Student: The target is a bacterial adenosylcobinamide kinase.

Its sequence is: MKLIIGGAYNGKLNYVKETLRVVDEDICYIQDTLDLSKSVLYGIHHFIYHNALNGISSLPFFEEHLDDLKTKVIVCDEISSGIVPLKKEERFYREEVGRILQFLSRESNSIIRIFCGIEVVLKDE

The starting minibinder is: GIYYFVFVIVKDGSKYKVDMLIFDDEEEFKRVIKILKKALEEASTGERRLEFFTALSAKSYEEAKEKILKRAGEVDPKLREVALAFLNQ

Predicted starting complex, target first:
């Protein structure tokens, strides 16, 4: 499993398309649900946010489907403004993203952080 | 408690790119800033330049914001303006 993280609009999609050479048809562009038939899951934080607004933890989903996820590229925005949560739902969302990224980081053999448009290798096993 | 911050400004052509990382674990912070600083320096070219890099600890976002803005302004008032626009989101 390859995990790609970074802030919004910092070049994660460009990295997937240009460096990993993934075509659009292989990418699930997540709005609220996941398509596990795709090799790239782009924007899992949207799935997490959707569930968080409904009071649903997303961590069990990632734990249950780990075998399917192990072969994929997983892309997530880093929700790093968590020092001052605005609402209870936003706090839950931020905590969920943190727990899920911790879980996925342990299960990934490759972790790339896109930082200011620059790929930074955090893990390469 | 104490939080750890990395704040970076890169000029990429005519655009500024800004990013910040926040950590609650000092060991992870130390590991990441070494990797990140090396990667940013190696990626610097004529079109892409590392304009500002700061790593600090603070007890709150407001304390971190004040430190970042002061340090950016000491380098260049323009960088303070860029940092302020990012940090007021």
């Amino acid at each position: 499993m390859k995990l790609i993280i970074g802030g919004a609009y910092n070049g994660k999609l460009n990295y997937v398309k240009e460096t990993l050479r993934v075509v659009d048809e292989d990418i699930c562009y997540i709005q609220d649900t996941l398509d596990l038939s795709k090799s790239v899951l782009y924007g899992i934080h949207h799935f997490i946010y959707h569930n968080a607004l409904n009071g649903i933890s997303s961590l069990p989903f990632f734990e249950e489907h780990l075998d399917d996820l192990k072969t994929k590229v997983i892309v997530c925005d880093e929700i790093s403004s968590g020092i001052v949560p605005l609402k209870k739902e936003e706090r839950f969302y931020r905590e969920e993203v943190g727990r899920i990224l911790q879980f996925l980081s342990r299960e990934s053999n490759s972790i790339i952080r896109i930082f200011c448009g620059i790929e930074v290798v955090l893990k390469d096993e | 408690g104490i939080y750890y911050f990395v704040f970076v400004i890169v000029k990429d052509g005519s655009k500024y790119k800004v990013d910040m990382l926040i950590f609650d674990d000092e060991e992870e912070f130390k590991r990441v800033i070494k990797i990140l600083k090396k990667a940013l320096e190696e990626a610097s070219t004529g079109e892409r330049r590392l304009e500002f890099f700061t790593a600090l600890s603070a007890k709150s976002y407001e304390e971190a914001k004040e430190k970042i803005l002061k340090r950016a302004g000491e380098v260049d008032p323009k960088l303070r303006e860029v940092a302020l626009a990012f940090l007021n989101q």

All structures and outcomes here are computed predictions, and none is confirmed by experiment.

The first variant changes binder aspartate 19 to histidine. What happens?

Tutor: Asp19, on the binder's second strand, rests against target Phe115. The variant is predicted to bind far worse than the start, which remains the incumbent, the best design so far. No reliable placement on the target emerges, perhaps because the ring fits poorly where a small acidic group sat.

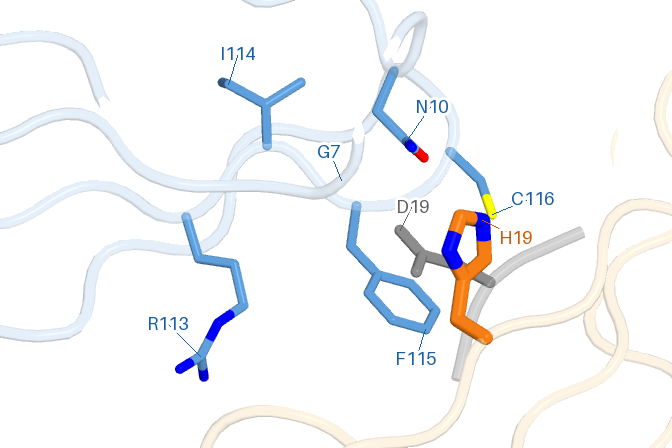
Aspartate 19 to histidine, with the old side chain gray, the new one orange and target residues, including Asn10, Phe115 and Cys116, blue. Dashes in these pictures mark polar contacts in a single prediction; the description keeps to bonds found in a majority of the models.

Student: What about aspartate 19 to tyrosine with methionine 20 to isoleucine?

Tutor: Asp19 lies against target Phe115, which its strand neighbor Met20 only grazes. This pair underperforms badly in silico. Its position on the target is uncertain, and neither substitution can be blamed alone.

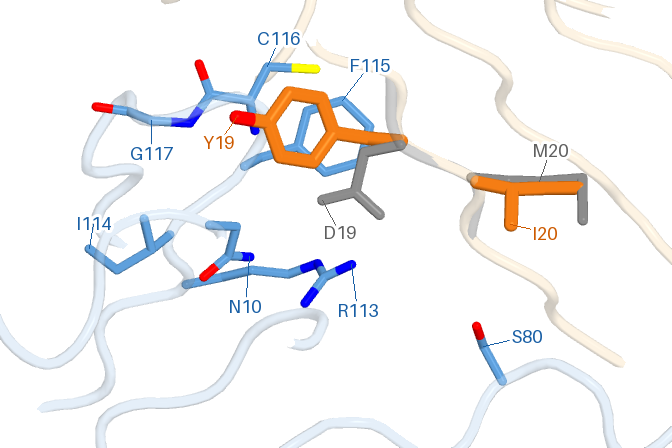
Aspartate 19 to tyrosine and methionine 20 to isoleucine, overlaid on the incumbent's pose near target Phe115 and Cys116.

Student: And aspartate 19 to methionine with leucine 40 to phenylalanine?

Tutor: Both original residues contact target Phe115, Leu40 from the binder's first helix. The variant is predicted to bind worse. With no dependable pose, there are no new contacts to explain why.

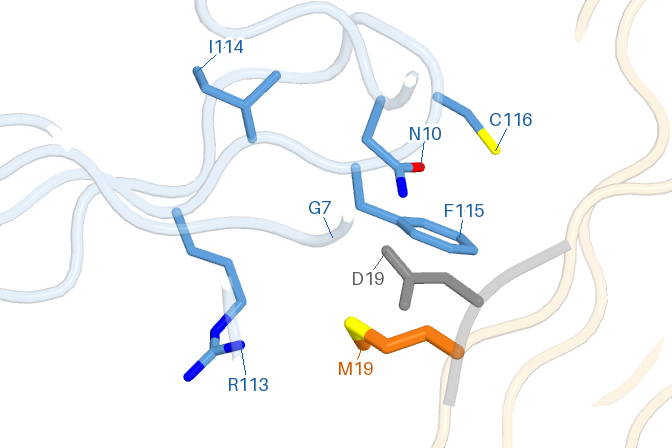
Aspartate 19 to methionine, near target Asn10, Arg113 and Phe115.

Student: How does aspartate 19 to valine fare alone?

Tutor: It replaces the acid beside target Phe115 with a small hydrophobic group, and is predicted to bind much worse. The binder finds no convincing placement, which suggests that position 19 needs more than compactness.

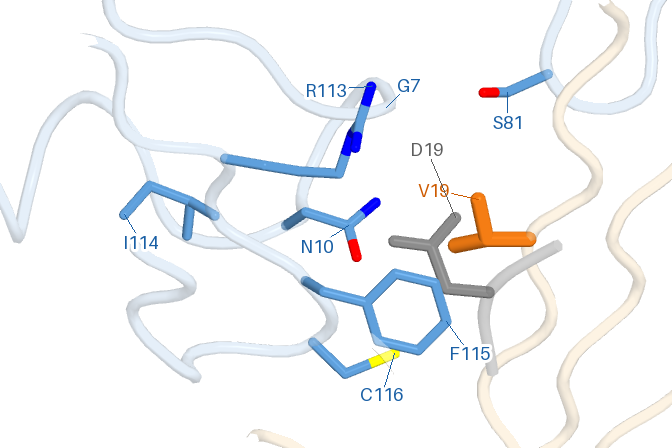
Aspartate 19 to valine, beside target Asn10, Phe115 and Cys116.

Student: What does isoleucine 35 to methionine do?

Tutor: Ile35, on the first helix, only brushes target Val120, Val121 and Leu122. The variant strongly outperforms the start in silico and becomes the incumbent. Met35 settles against target Val120 and Leu122, probably because its longer, flexible chain reaches these hydrophobic strand residues. Elsewhere, binder Asp19 gains contact with target Cys116, while binder Leu40 leaves target Phe115.

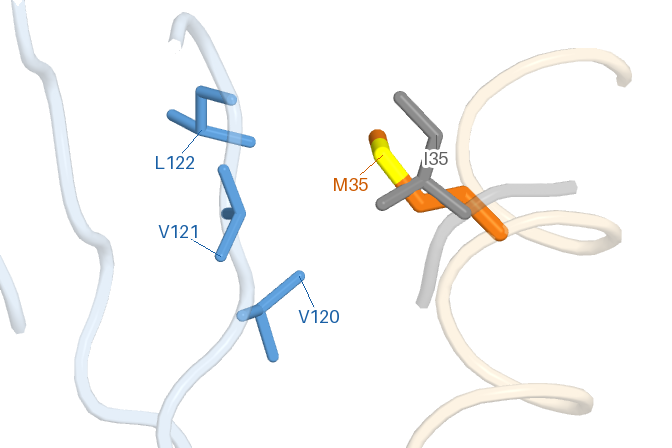
Isoleucine 35 to methionine, with target Val120, Val121 and Leu122.

Student: With Met35 in place, what about valine 8 to tyrosine?

Tutor: Val8, on the first strand, touches target Phe115 and Cys116. With tyrosine, the design is predicted to bind far worse. No trustworthy pose results, possibly because the large ring has too little room.

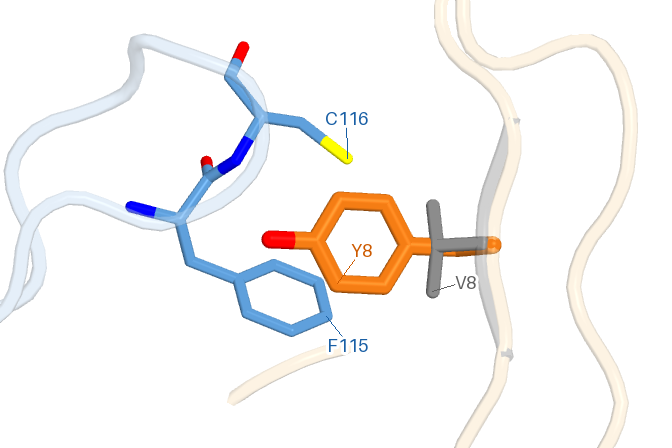
Valine 8 to tyrosine, overlaid on the incumbent's pose beside target Phe115 and Cys116.

Student: And lysine 17 to glutamate with leucine 21 to isoleucine?

Tutor: Both sit on the second strand, Lys17 against target Cys116 and Leu21 against target Arg113 and Phe115. In silico, the pair underperforms by a wide margin. Ile21 keeps its partners, but Glu17 hardly reaches Cys116 and the binder shifts. Its Tyr3 and Phe5 leave target Ile83, and its Asp19 loses a hydrogen bond to the target's Cys116 backbone. Those losses seem to outweigh new contacts, including a salt bridge from Asp19 to target Arg113.

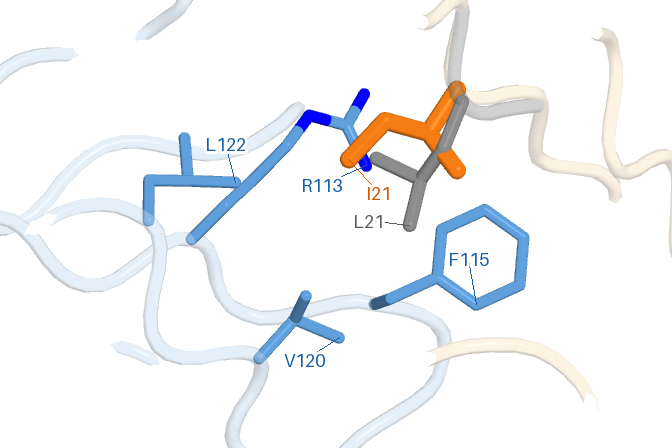
Leucine 21 to isoleucine near target Arg113 and Phe115, with the old binder overlaid on the new pose.

Student: What happens with aspartate 19 to glutamate?

Tutor: In the incumbent, Asp19 lies against target Phe115 and Cys116 and hydrogen bonds to target Asn10 and the Cys116 backbone. The variant is predicted to bind much worse. Glu19 keeps all of these contacts, but binder Tyr3 loses target Ile83 and binder Met35 loses target Val120. The extra length may nudge the rest of the interface out of place.

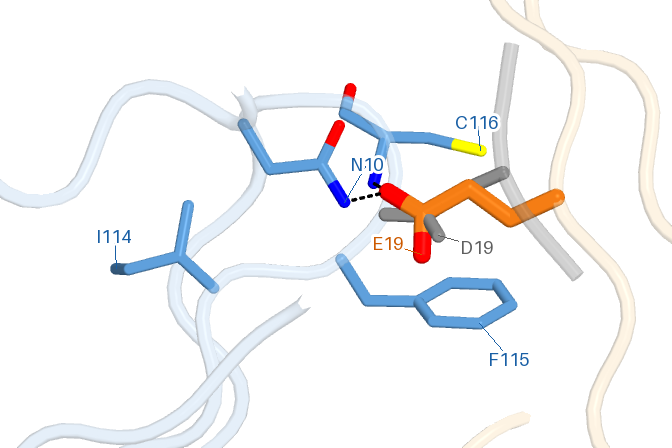
Aspartate 19 to glutamate, among target Asn10, Phe115 and Cys116.

Student: How about lysine 17 to alanine with methionine 35 to isoleucine?

Tutor: Lys17 contacts target Cys116, and Met35 contacts target Val120 and Leu122. Predicted binding is about the same, so the incumbent stays. Ala17 still meets Cys116, while Ile35 only skims target Val120 and Val121. That Cys116 contact apparently needs no long, charged chain, though the two substitutions could mask each other's effects.

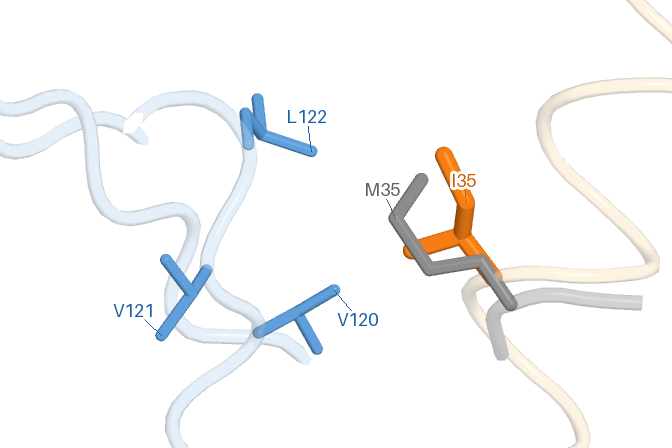
Methionine 35 to isoleucine, facing target Val120, Val121 and Leu122.

Student: And valine 32 to glutamate with methionine 35 to isoleucine?

Tutor: Val32, on the first helix, has no consistent target partner, while Met35 leans on target Val120 and Leu122. This variant is predicted to bind better, and both substitutions carry forward in the new incumbent. Glu32 forms a salt bridge with target Arg113, whereas Ile35 makes only glancing contact. Since isoleucine simply restores the starting residue, the new charge pair is the likely source of the gain.

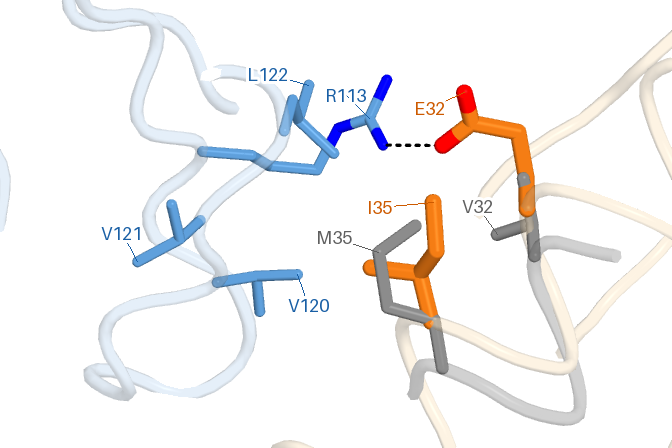
Valine 32 to glutamate and methionine 35 to isoleucine, with target Arg113, Val120 and Leu122.

Student: From there, what about isoleucine 35 to methionine with leucine 36 to phenylalanine?

Tutor: Ile35 grazes the target strand from Val120 to Leu122, and its helix neighbor Leu36 touches target Phe115. The combination underperforms heavily in silico. Phe36 meets target Arg113, Phe115 and Val120, but Met35 has no stable partner, and binder Ala39 and Ala43 lose target Val120 and Ile118, respectively. The ring may pry the helix away, although its effect is not isolated.

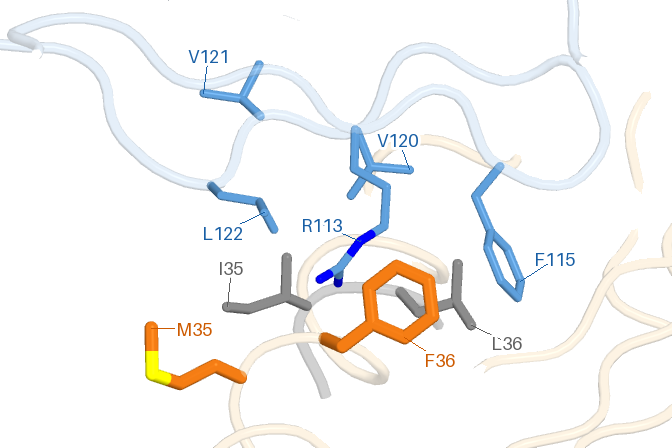
Isoleucine 35 to methionine and leucine 36 to phenylalanine, near target Arg113, Phe115 and Val120.

Student: What comes of aspartate 19 to leucine with methionine 20 to isoleucine?

Tutor: Asp19 hydrogen bonds to target Asn10 and the Cys116 backbone, while Met20 lightly touches target Phe115. The pair is predicted to bind far worse, with no reliable pose. Leucine's side chain cannot form those bonds, which may be part of the reason.

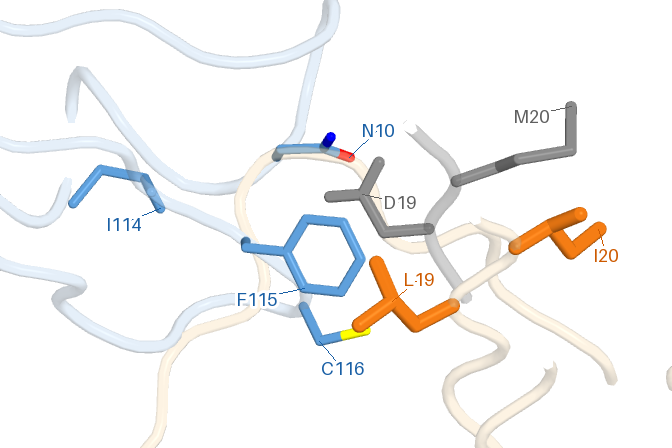
Aspartate 19 to leucine and methionine 20 to isoleucine, overlaid on the incumbent's pose near target Asn10, Phe115 and Cys116.

Student: And lysine 17 to proline?

Tutor: Lys17 rests on target Cys116. The proline variant greatly underperforms in silico and cannot be placed with confidence. Proline restricts the backbone and lacks an amide hydrogen, so it may distort the strand that also carries binder Asp19.

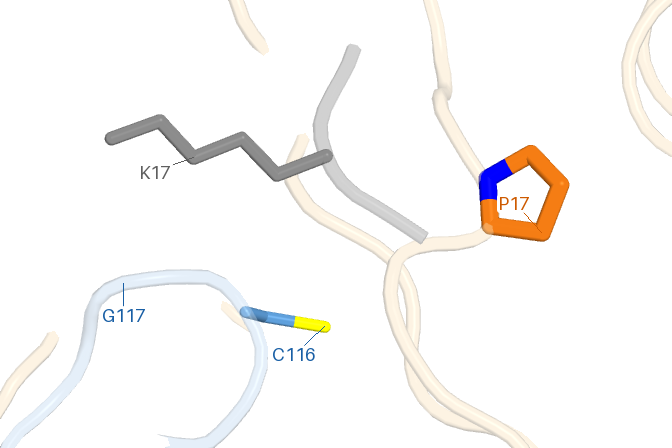
Lysine 17 to proline, overlaid on the incumbent's pose by target Cys116 and Gly117.

Student: How does valine 8 to alanine compare?

Tutor: Val8 contacts target Phe115 and Cys116. The variant is roughly level with the incumbent in silico, so valine stays. Ala8 keeps only Phe115, but binder Leu40 picks up target Phe115 and Ile118, and binder Tyr61 picks up target Ile83. These may compensate, and the position seems to accept shrinking more readily than tyrosine's bulk.

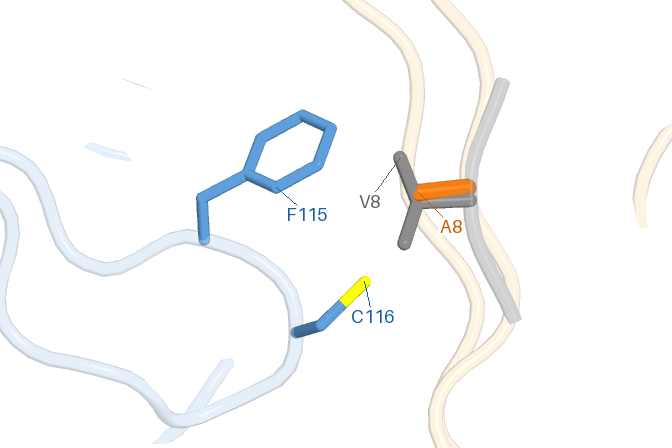
Valine 8 to alanine, next to target Phe115 and Cys116.

Student: What about binder valine 10 to asparagine with aspartate 19 to serine?

Tutor: Val10, on the first strand, touches target Cys116, and Asp19 engages target Asn10, Phe115 and Cys116. This variant is predicted to bind much worse. Both new residues keep those contacts, hydrogen bonds included, and binder Tyr61 adds target Ile83 and Pro85. The contacts do not explain the drop.

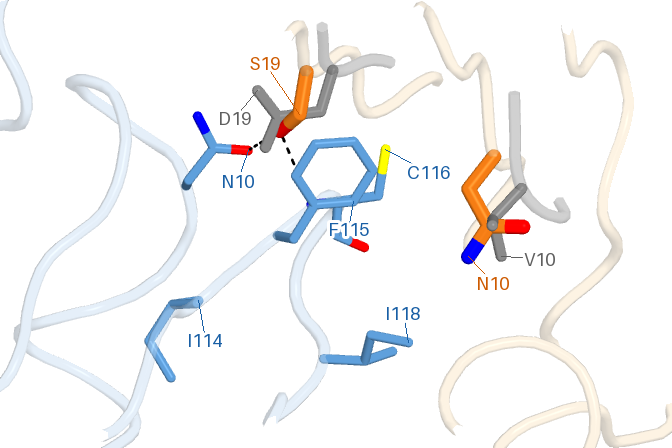
Binder valine 10 to asparagine and aspartate 19 to serine, with the target's Asn10, Phe115 and Cys116.

Student: And aspartate 19 to leucine by itself?

Tutor: Asp19 again starts with its hydrogen bonds to target Asn10 and the Cys116 backbone. Leucine alone underperforms severely in silico. It retains only contact with target Phe115, which binder Leu21 and Leu36 lose and binder Val10 and Lys17 gain. Removing the polar anchor probably lets the interface rearrange.

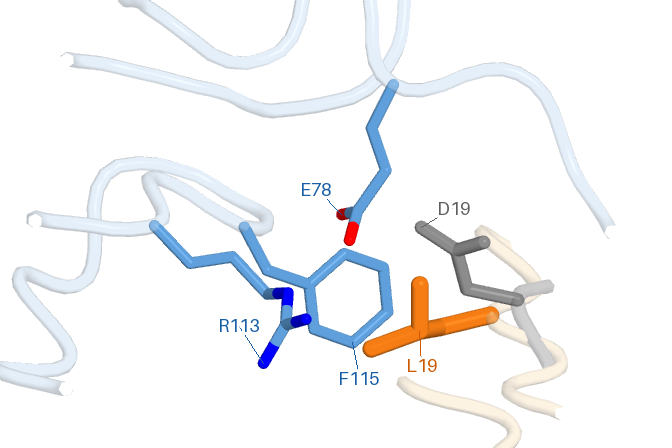
Aspartate 19 to leucine near target Glu78, Arg113 and Phe115, with the old binder overlaid on the new pose.

Student: What do leucine 21 to glutamate and alanine 43 to isoleucine do together?

Tutor: Leu21 lies against target Arg113 and Phe115, and Ala43, on the first helix, against target Ile118. The result is predicted to bind worse. Glu21 keeps its partners and forms a salt bridge with Arg113, but sits near the target's negatively charged Glu78. Ile43 still touches Ile118, while binder Arg48 loses it. Charge repulsion, crowding or both could be responsible.

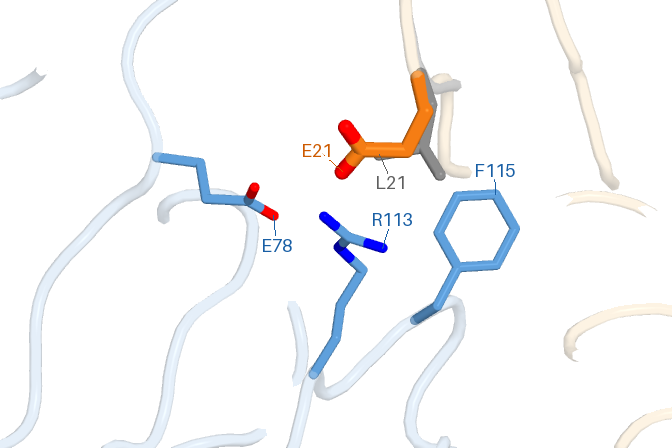
Leucine 21 to glutamate, with target Glu78, Arg113 and Phe115.

Student: And glutamate 32 to lysine?

Tutor: Glu32 makes the salt bridge to target Arg113. With the charge reversed, the design is predicted to bind far worse. Lys32 puts a positive charge near that arginine, and binder Asp19 no longer packs against target Cys116. Trading attraction for repulsion is the likely cause.

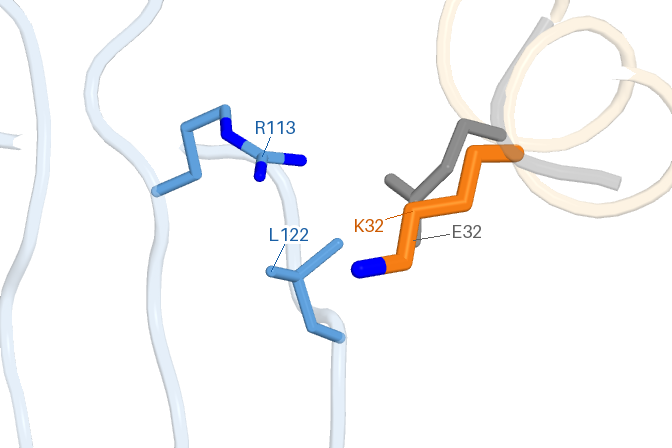
Glutamate 32 to lysine, near target Arg113 and Leu122.

Student: Which design ranks best overall?

Tutor: The incumbent carrying valine 32 to glutamate. With position 35 back to isoleucine, that is its only difference from the start. It is predicted to bind far better than the start, with a confidently modelled interface.

Its sequence is: GIYYFVFVIVKDGSKYKVDMLIFDDEEEFKREIKILKKALEEASTGERRLEFFTALSAKSYEEAKEKILKRAGEVDPKLREVALAFLNQ

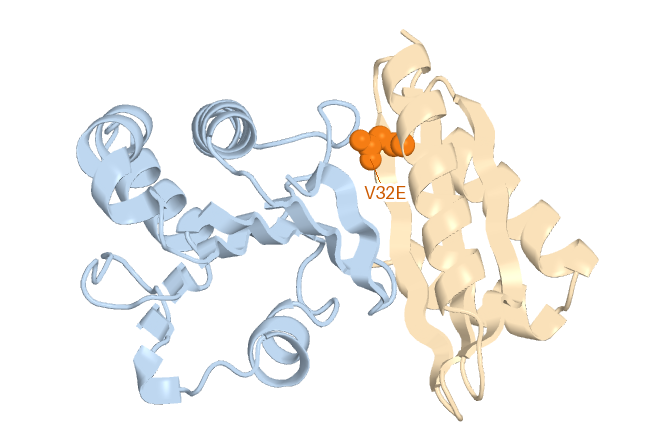
The whole final complex, with the target pale blue, the binder pale orange and the side chain changed by valine 32 to glutamate as orange spheres.

Student: So what does this target want from a binder?

Tutor: The predictions favor a largely hydrophobic interface with carefully placed acidic groups. Binder position 32 favors glutamate, opposite target Arg113. Position 19 favors aspartate, hydrogen bonded to target Asn10 and the Cys116 backbone. Every variant replacing it underperforms in silico, even with glutamate, so both length and chemistry appear to matter.

Around these, binder Val8, Leu21 and Leu36 cover target Phe115, and binder Val8, Val10 and Lys17 meet target Cys116. Binder Tyr3, Phe5 and Ile22 gather on target Ile83. The small helix residues Ala39 and Ala43 fit against target Val120 and Ile118, with binder Arg48 also on Ile118. Alanine is tolerated at position 8, and methionine at 35 helps in the starting background, though its value alongside Glu32 is never isolated.

The predictions argue against a large ring at position 8, proline at 17 and positive charge at 32. Extra bulk at 36 or 43 and an acid at 17 or 21 also look unfavorable, but that evidence comes only from paired substitutions.